# Nanobody substitutions at a site on dynein light chain roadblock

The target is a eukaryotic roadblock light chain, a small subunit of the dynein motor complex. The binder is a 118-residue nanobody, numbered sequentially along its chain, as is the target.

Target sequence: MAEVEETLKRIQSHKGVIGTMVVNAEGIPIRTTLDNSTTVQYAAVLHQLTVKAKSTVRDIDPQNDLTFLRIRSKKHEIMVAPDKEYLLIAIQNPCE

Starting nanobody: QVQLVESGGGLVQAGGSLRLSCAASGSNVSNYSFGWYRQAPGKQRDFLAVIGSRGSTFYADSVKGRFTISRDNAKNTAYLQMNSLKVEDTAVYYCAAYSVGGELPTYWGQGTQVTVSS

Backbone model:
Amino acid sequence: MAEVEETLKRIQSHKGVIGTMVVNAEGIPIRTTLDNSTTVQYAAVLHQLTVKAKSTVRDIDPQNDLTFLRIRSKKHEIMVAPDKEYLLIAIQNPCE
Amino acid sequence: QVQLVESGGGLVQAGGSLRLSCAASGSNVSNYSFGWYRQAPGKQRDFLAVIGSRGSTFYADSVKGRFTISRDNAKNTAYLQMNSLKVEDTAVYYCAAYSVGGELPTYWGQGTQVTVSS
């Protein structure tokens, strides 16, 4: 609860945040600041990647859990924060 | 291993309504998410709507308020109710299924033609 709210607060206060979305356990977006076509595309691939990342963390150490995933690319940085059944996703400029 | 069969397409006058069905068969299809897409001649395939296994929905802005996605898990069938149809809605409509745990469409139906006349 408090960790989720603090994560959202940090994301919302970060300069260079281009967009945010919330994705449910089914991989369906429920909140977005981006256009809906872009949102569905990002939600689909990021949910799939996060499921694999969660399993990878558990395969290495079964008593561990993924709490945060950061993907930095040439044009963007994508931050994914799992929160219970939801994914909180932010896209931002990498050097802003 | 999953098959999707669309039905319900056809010719309809502008302002009319049409309901598309997508019958899914195969193992464990009740856990899949289903989506509807369309492709007009010479255009890219456009996302319309998606429904999760627990019934949550998400729509393209272009069809919000006119189209409604739903599903019947007992029949493994997804539906697209299309109201207030416009000539611009003329396209081949495709059902898609997303694999369990995945968000990319894994299976596609053959498509059903919807033609909206003025």

The site comprises a target loop from N24 to P29, the strand residue T32, and a helical surface from N36 to K52. All structures and binding effects described here come from computation, not experiment.

Initially, the nanobody's CDR2 meets the loop and the near end of the helix, framework residues F47 and D61 touch target V40 and N36, and CDR3 reaches target A44 and V45 through L104. Each round modifies the working design, the best variant so far, and is compared with it.

## CDR2 at the target loop, and CDR3 along the helix

Round 1. The predicted outcome for G52Y is a large loss of binding. Nanobody G52, in CDR2, grazes target E26 and I28, and the tyrosine variant has no reliable bound structure. Glycine probably lets CDR2 approach the loop too closely to leave room for a ring.

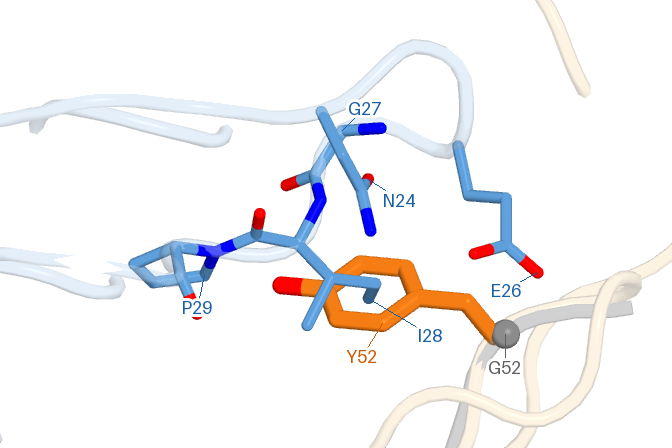
G52Y overlaid on the earlier pose near target E26 and I28, with the old side chain gray, the new one orange and target residues blue. Only one of the repeated predictions is pictured each time, with dashes for its possible hydrogen bonds; the text goes by what most predictions agree on, which may be fewer bonds.

Round 2. G52L/L104I appears strongly detrimental to predicted binding. The nanobody again cannot be placed with confidence. A second bulky residue at 52 fits the crowding explanation, although reshaping L104, which rests on target A44 and V45, may also contribute.

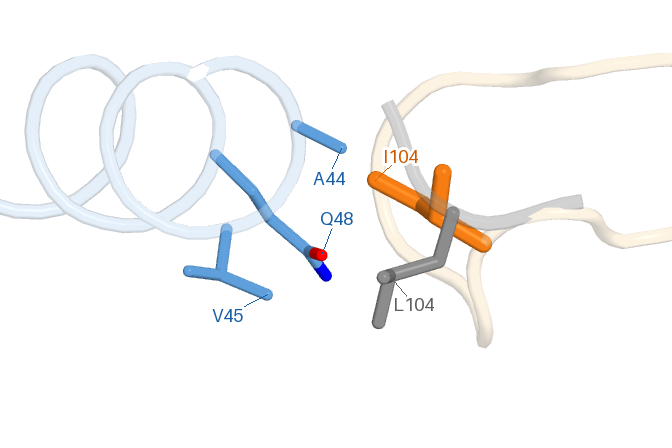
L104I overlaid on the earlier pose, with target A44, V45 and Q48.

Round 3. When Y98K/V100L is introduced, the modelled complex is tighter. Neither original CDR3 residue has a persistent contact. K98 now brushes target A44 and Q48, while L100 lies against target E26. Long side chains plausibly extend the reach of CDR3, but their contributions cannot be separated. Both enter the working design.

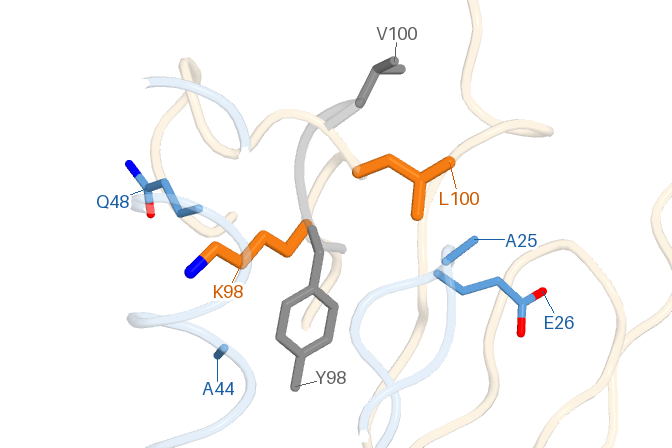
Y98K and V100L with target A25, E26, A44 and Q48.

## The CDR2 face, from target E26 to V40

Round 4. Carrying V50H/R54N/F58L, the nanobody is expected to bind far more weakly. No dependable pose emerges. In the working design, V50 contacts target I28, R54 meets target E26, and F58 covers target P29, N36, T39 and V40. A polar histidine beside isoleucine and the loss of an aromatic ring could each be costly.

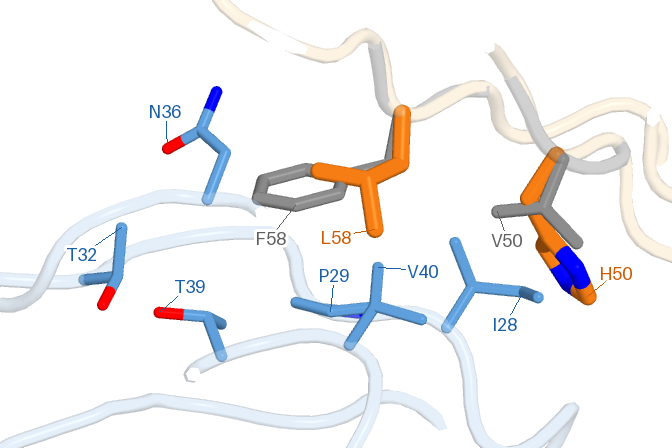
V50H and F58L overlaid on the earlier pose, with target I28, P29, N36, T39 and V40.

Round 5. R54E is best read as a non-event for predicted binding. Like arginine, glutamate lies against target E26 and hydrogen-bonds to it through the main chain, which suggests that charge is secondary here. Like charges now sit close together, perhaps offset by added contacts from nanobody K98 to target A44 and nanobody S99 to target Q48. R54 is retained.

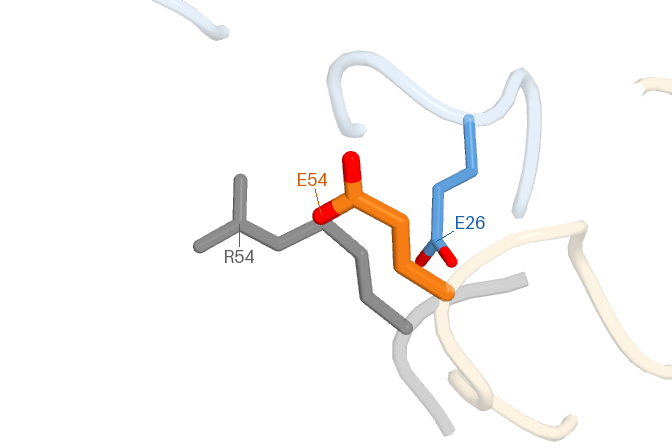
R54E beside target E26.

Round 6. The computed outcome for T57V is essentially unchanged binding. Threonine and the similarly shaped valine both only skim target I28 and P29, so the hydroxyl seems to matter little. T57 stays.

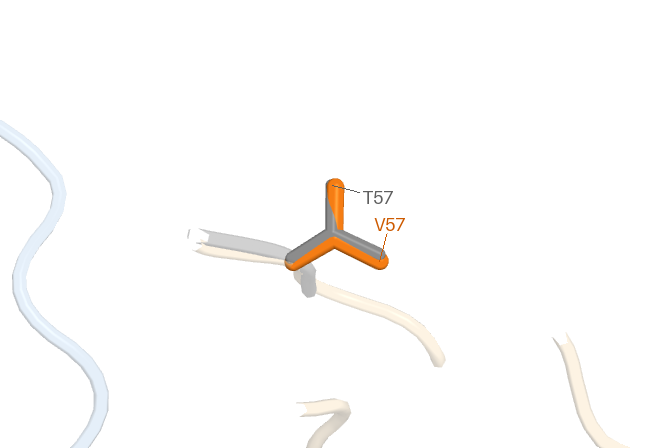
T57V, with no target residue near enough to be drawn.

Round 7. F58L alone appears highly detrimental to predicted binding. Without the phenylalanine spanning target P29, N36, T39 and V40, no trustworthy pose is found. The flat ring probably fits this patch between loop and helix in a way leucine cannot. This substitution could by itself account for round 4.

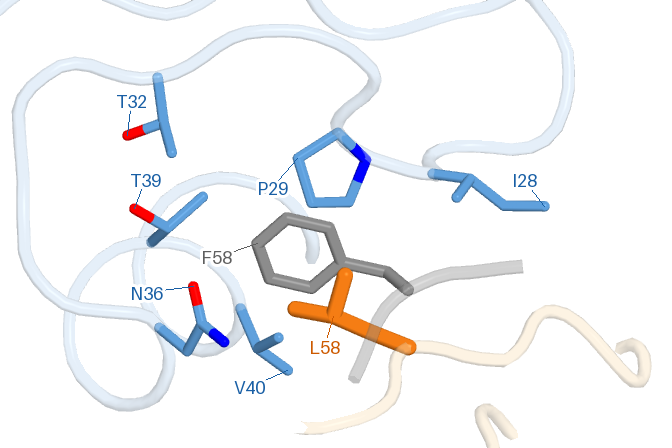
F58L with target I28, P29, T32, N36, T39 and V40.

Round 8. When T57Y/F58W/Y59W is introduced, the modelled complex is weaker. W58 keeps the phenylalanine's contacts, extends to target I30 and T32, and hydrogen-bonds to the backbone of target N36. Position 57 remains peripheral, and position 59 keeps its main-chain bond to N36. The contacts do not explain the loss, though three adjacent large rings might strain CDR2.

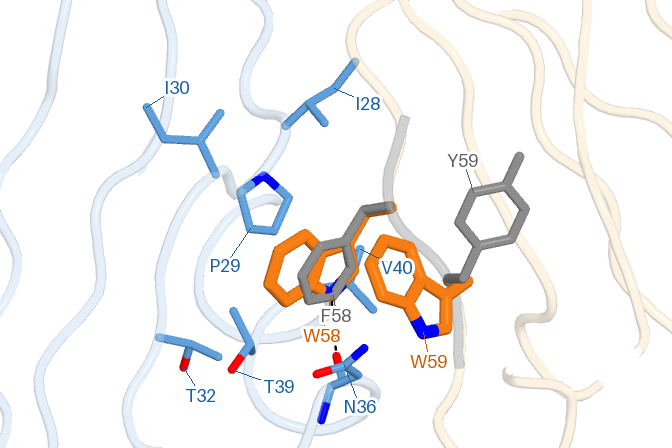
F58W and Y59W with target P29, I30, T32, N36, T39 and V40.

Round 9. Carrying S53Y, the nanobody is predicted to bind more strongly. Serine offers target E26 only a main-chain hydrogen bond. Tyrosine preserves it and adds packing against E26, while nanobody K98 settles onto target Q48. The ring likely helps by covering more of the glutamate. Y53 joins the working design.

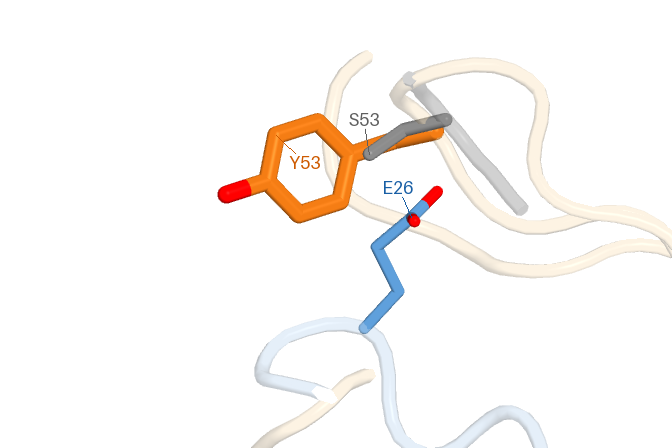
S53Y beside target E26.

## CDR3 around target Q48, with CDR1 and CDR2

Round 10. F58I/L100K amounts to a loss in predicted binding. I58 retains target P29, N36 and V40 but misses T39. Where L100 lies against target E26 and H47, lysine merely brushes H47, with no salt bridge to E26. Nanobody D61 loses its bond to target N36 and K98 its packing on target Q48, although G102 gains a main-chain bond to Q48. Either substitution may be responsible, and it is unclear why isoleucine at 58 permits a pose when leucine does not.

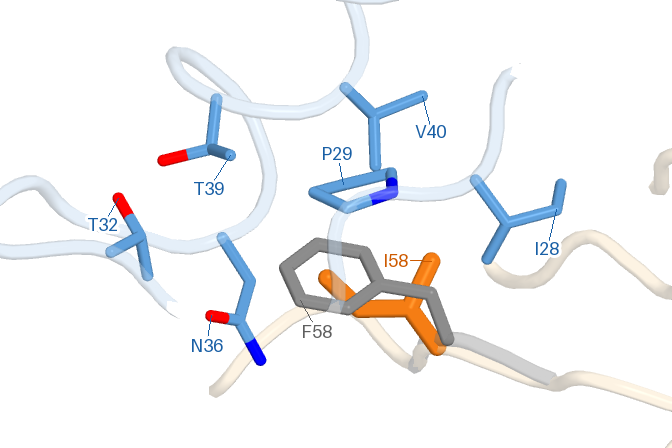
F58I with target I28, P29, T32, N36, T39 and V40.

Round 11. The predicted outcome for F34Y is no appreciable change in binding. This CDR1 position has no sustained target contact with either ring, so the added hydroxyl has no evident partner there. The working design is unchanged.

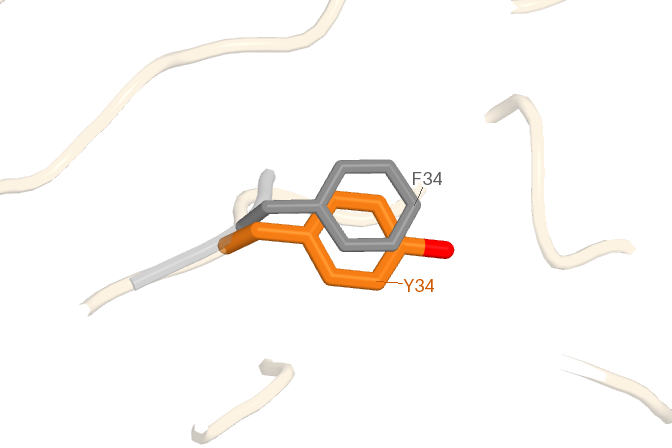
F34Y, with no target residue within drawing range.

Round 12. I51F/S99G/L104G appears very damaging to predicted binding. Position 51 loses its light touch on target I28, and position 99 its main-chain bond to target Q48. Position 104, by now only grazing Q48, still does so. Nanobody K98 and L100 also lose their packing on target Q48 and E26, respectively. Two new glycines may loosen CDR3, or phenylalanine may displace CDR2.

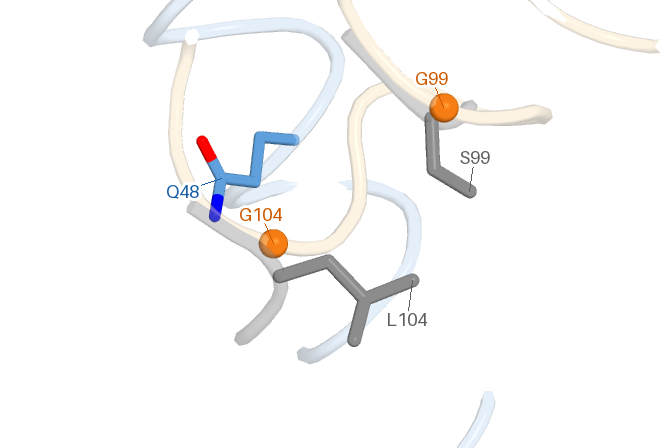
S99G and L104G near target Q48.

Round 13. When S33N/F34Y/G102P is introduced, the computed complex is tighter. In CDR1, N33 hydrogen-bonds to the backbone of target E26, where serine has no stable contact. P102 rests on target Q48 and K52, whereas glycine only skims Q48 and V51, and its ring may also stiffen CDR3. Y34 still makes no lasting contact and is neutral alone, so the gain probably comes from N33, P102 or both. All three are carried forward.

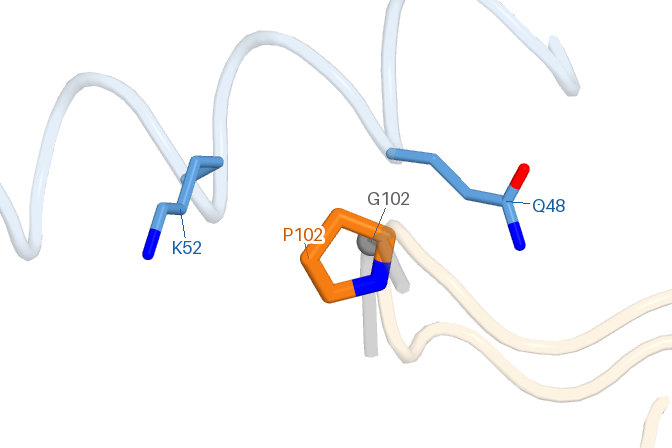
G102P with target Q48 and K52.

## The hydrogen bonds to target E26 and Q48

Round 14. Carrying I51S/R54I/G101V, the nanobody is expected to be a much weaker binder. No convincing pose remains. In the working design, I51 grazes target I28, while R54 and G101 bond through their main chains to target E26 and Q48. Isoleucine and valine branch close to the backbone and could distort these bonds, and serine at 51 could undermine the support of CDR2.

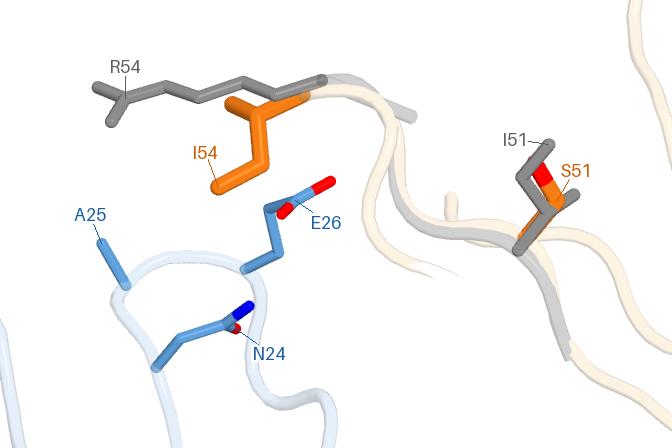
I51S and R54I overlaid on the earlier pose, with target N24, A25 and E26.

Round 15. Y53N/S56R/K98Q represents a large loss in predicted binding. Nanobody S56 hydrogen-bonds to target N24 and E26, whereas arginine only packs against target I28 and I30. N53 still touches E26, but the main-chain bonds from nanobody positions 53, 55 and 56 disappear. Q98 just brushes target A44 and Q48, lacking the lysine's packing and its bond to Q48. Disruption of the network around E26 is a likely cause, though no single substitution can be blamed.

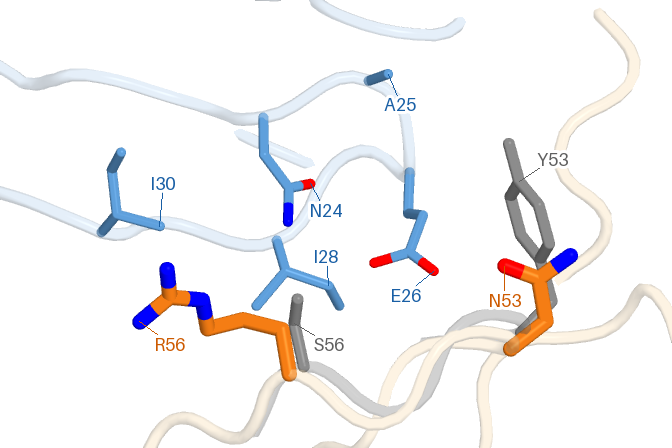
Y53N and S56R with target N24, E26, I28 and I30.

Round 16. The modelled outcome for N33T/Y53S/R54G is a loss of binding. T33 lacks the asparagine's bond to the backbone of target E26, and S53 has only a faint contact with E26. G54 keeps its main-chain bond but gives up its packing. This thinner coverage of E26 is consistent with round 9, and the variant is not retained.

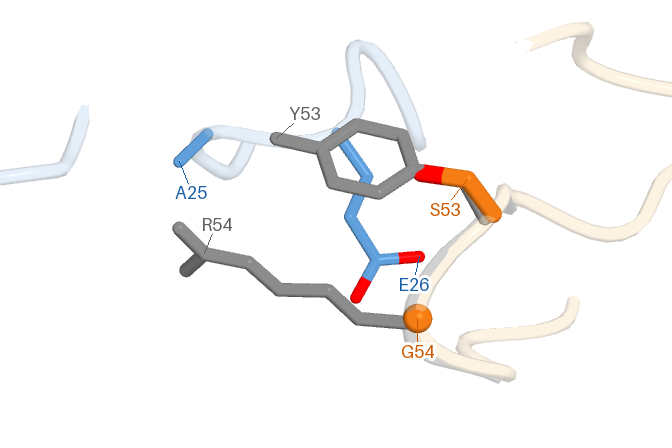
Y53S and R54G with target A25 and E26.

## The complete interface

The best design overall is that of round 13, carrying S33N/F34Y/S53Y/Y98K/V100L/G102P. It is predicted to bind far better than the starting nanobody, with moderate confidence in the modelled interface.

Final nanobody: QVQLVESGGGLVQAGGSLRLSCAASGSNVSNYNYGWYRQAPGKQRDFLAVIGYRGSTFYADSVKGRFTISRDNAKNTAYLQMNSLKVEDTAVYYCAAKSLGPELPTYWGQGTQVTVSS

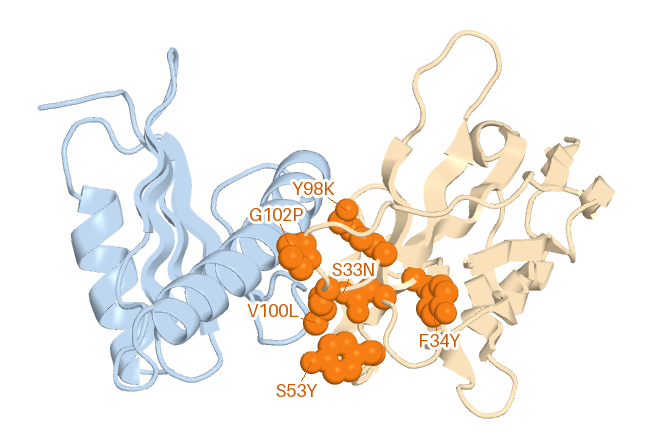
The final complex, with the target pale blue, the nanobody pale orange and side chains that differ from the start shown as orange spheres.

The predictions favor enclosing target E26 with hydrogen bonds and packing. Nanobody positions 53 to 56 supply main-chain bonds, supported by an aromatic ring at 53, a small hydroxyl side chain at 56, an amide at 33 and leucine at 100. Positive charge at 54 appears dispensable.

At the near end of the target helix, the models prefer phenylalanine at nanobody position 58, flanked by nonpolar F47 and V50 on target V40 and by bonds from Y59 and D61 to target N36. Around target Q48, they favor a CDR3 with a long, hydrogen-bonding lysine at 98, main-chain bonds from S99 and G101, and proline at 102.

The clearest changes to avoid are bulk at nanobody position 52 and leucine at 58. Other replacements of F58, new glycines in CDR3, branching at 101 and arginine at 56 are also suspect, although each is tested only in combination.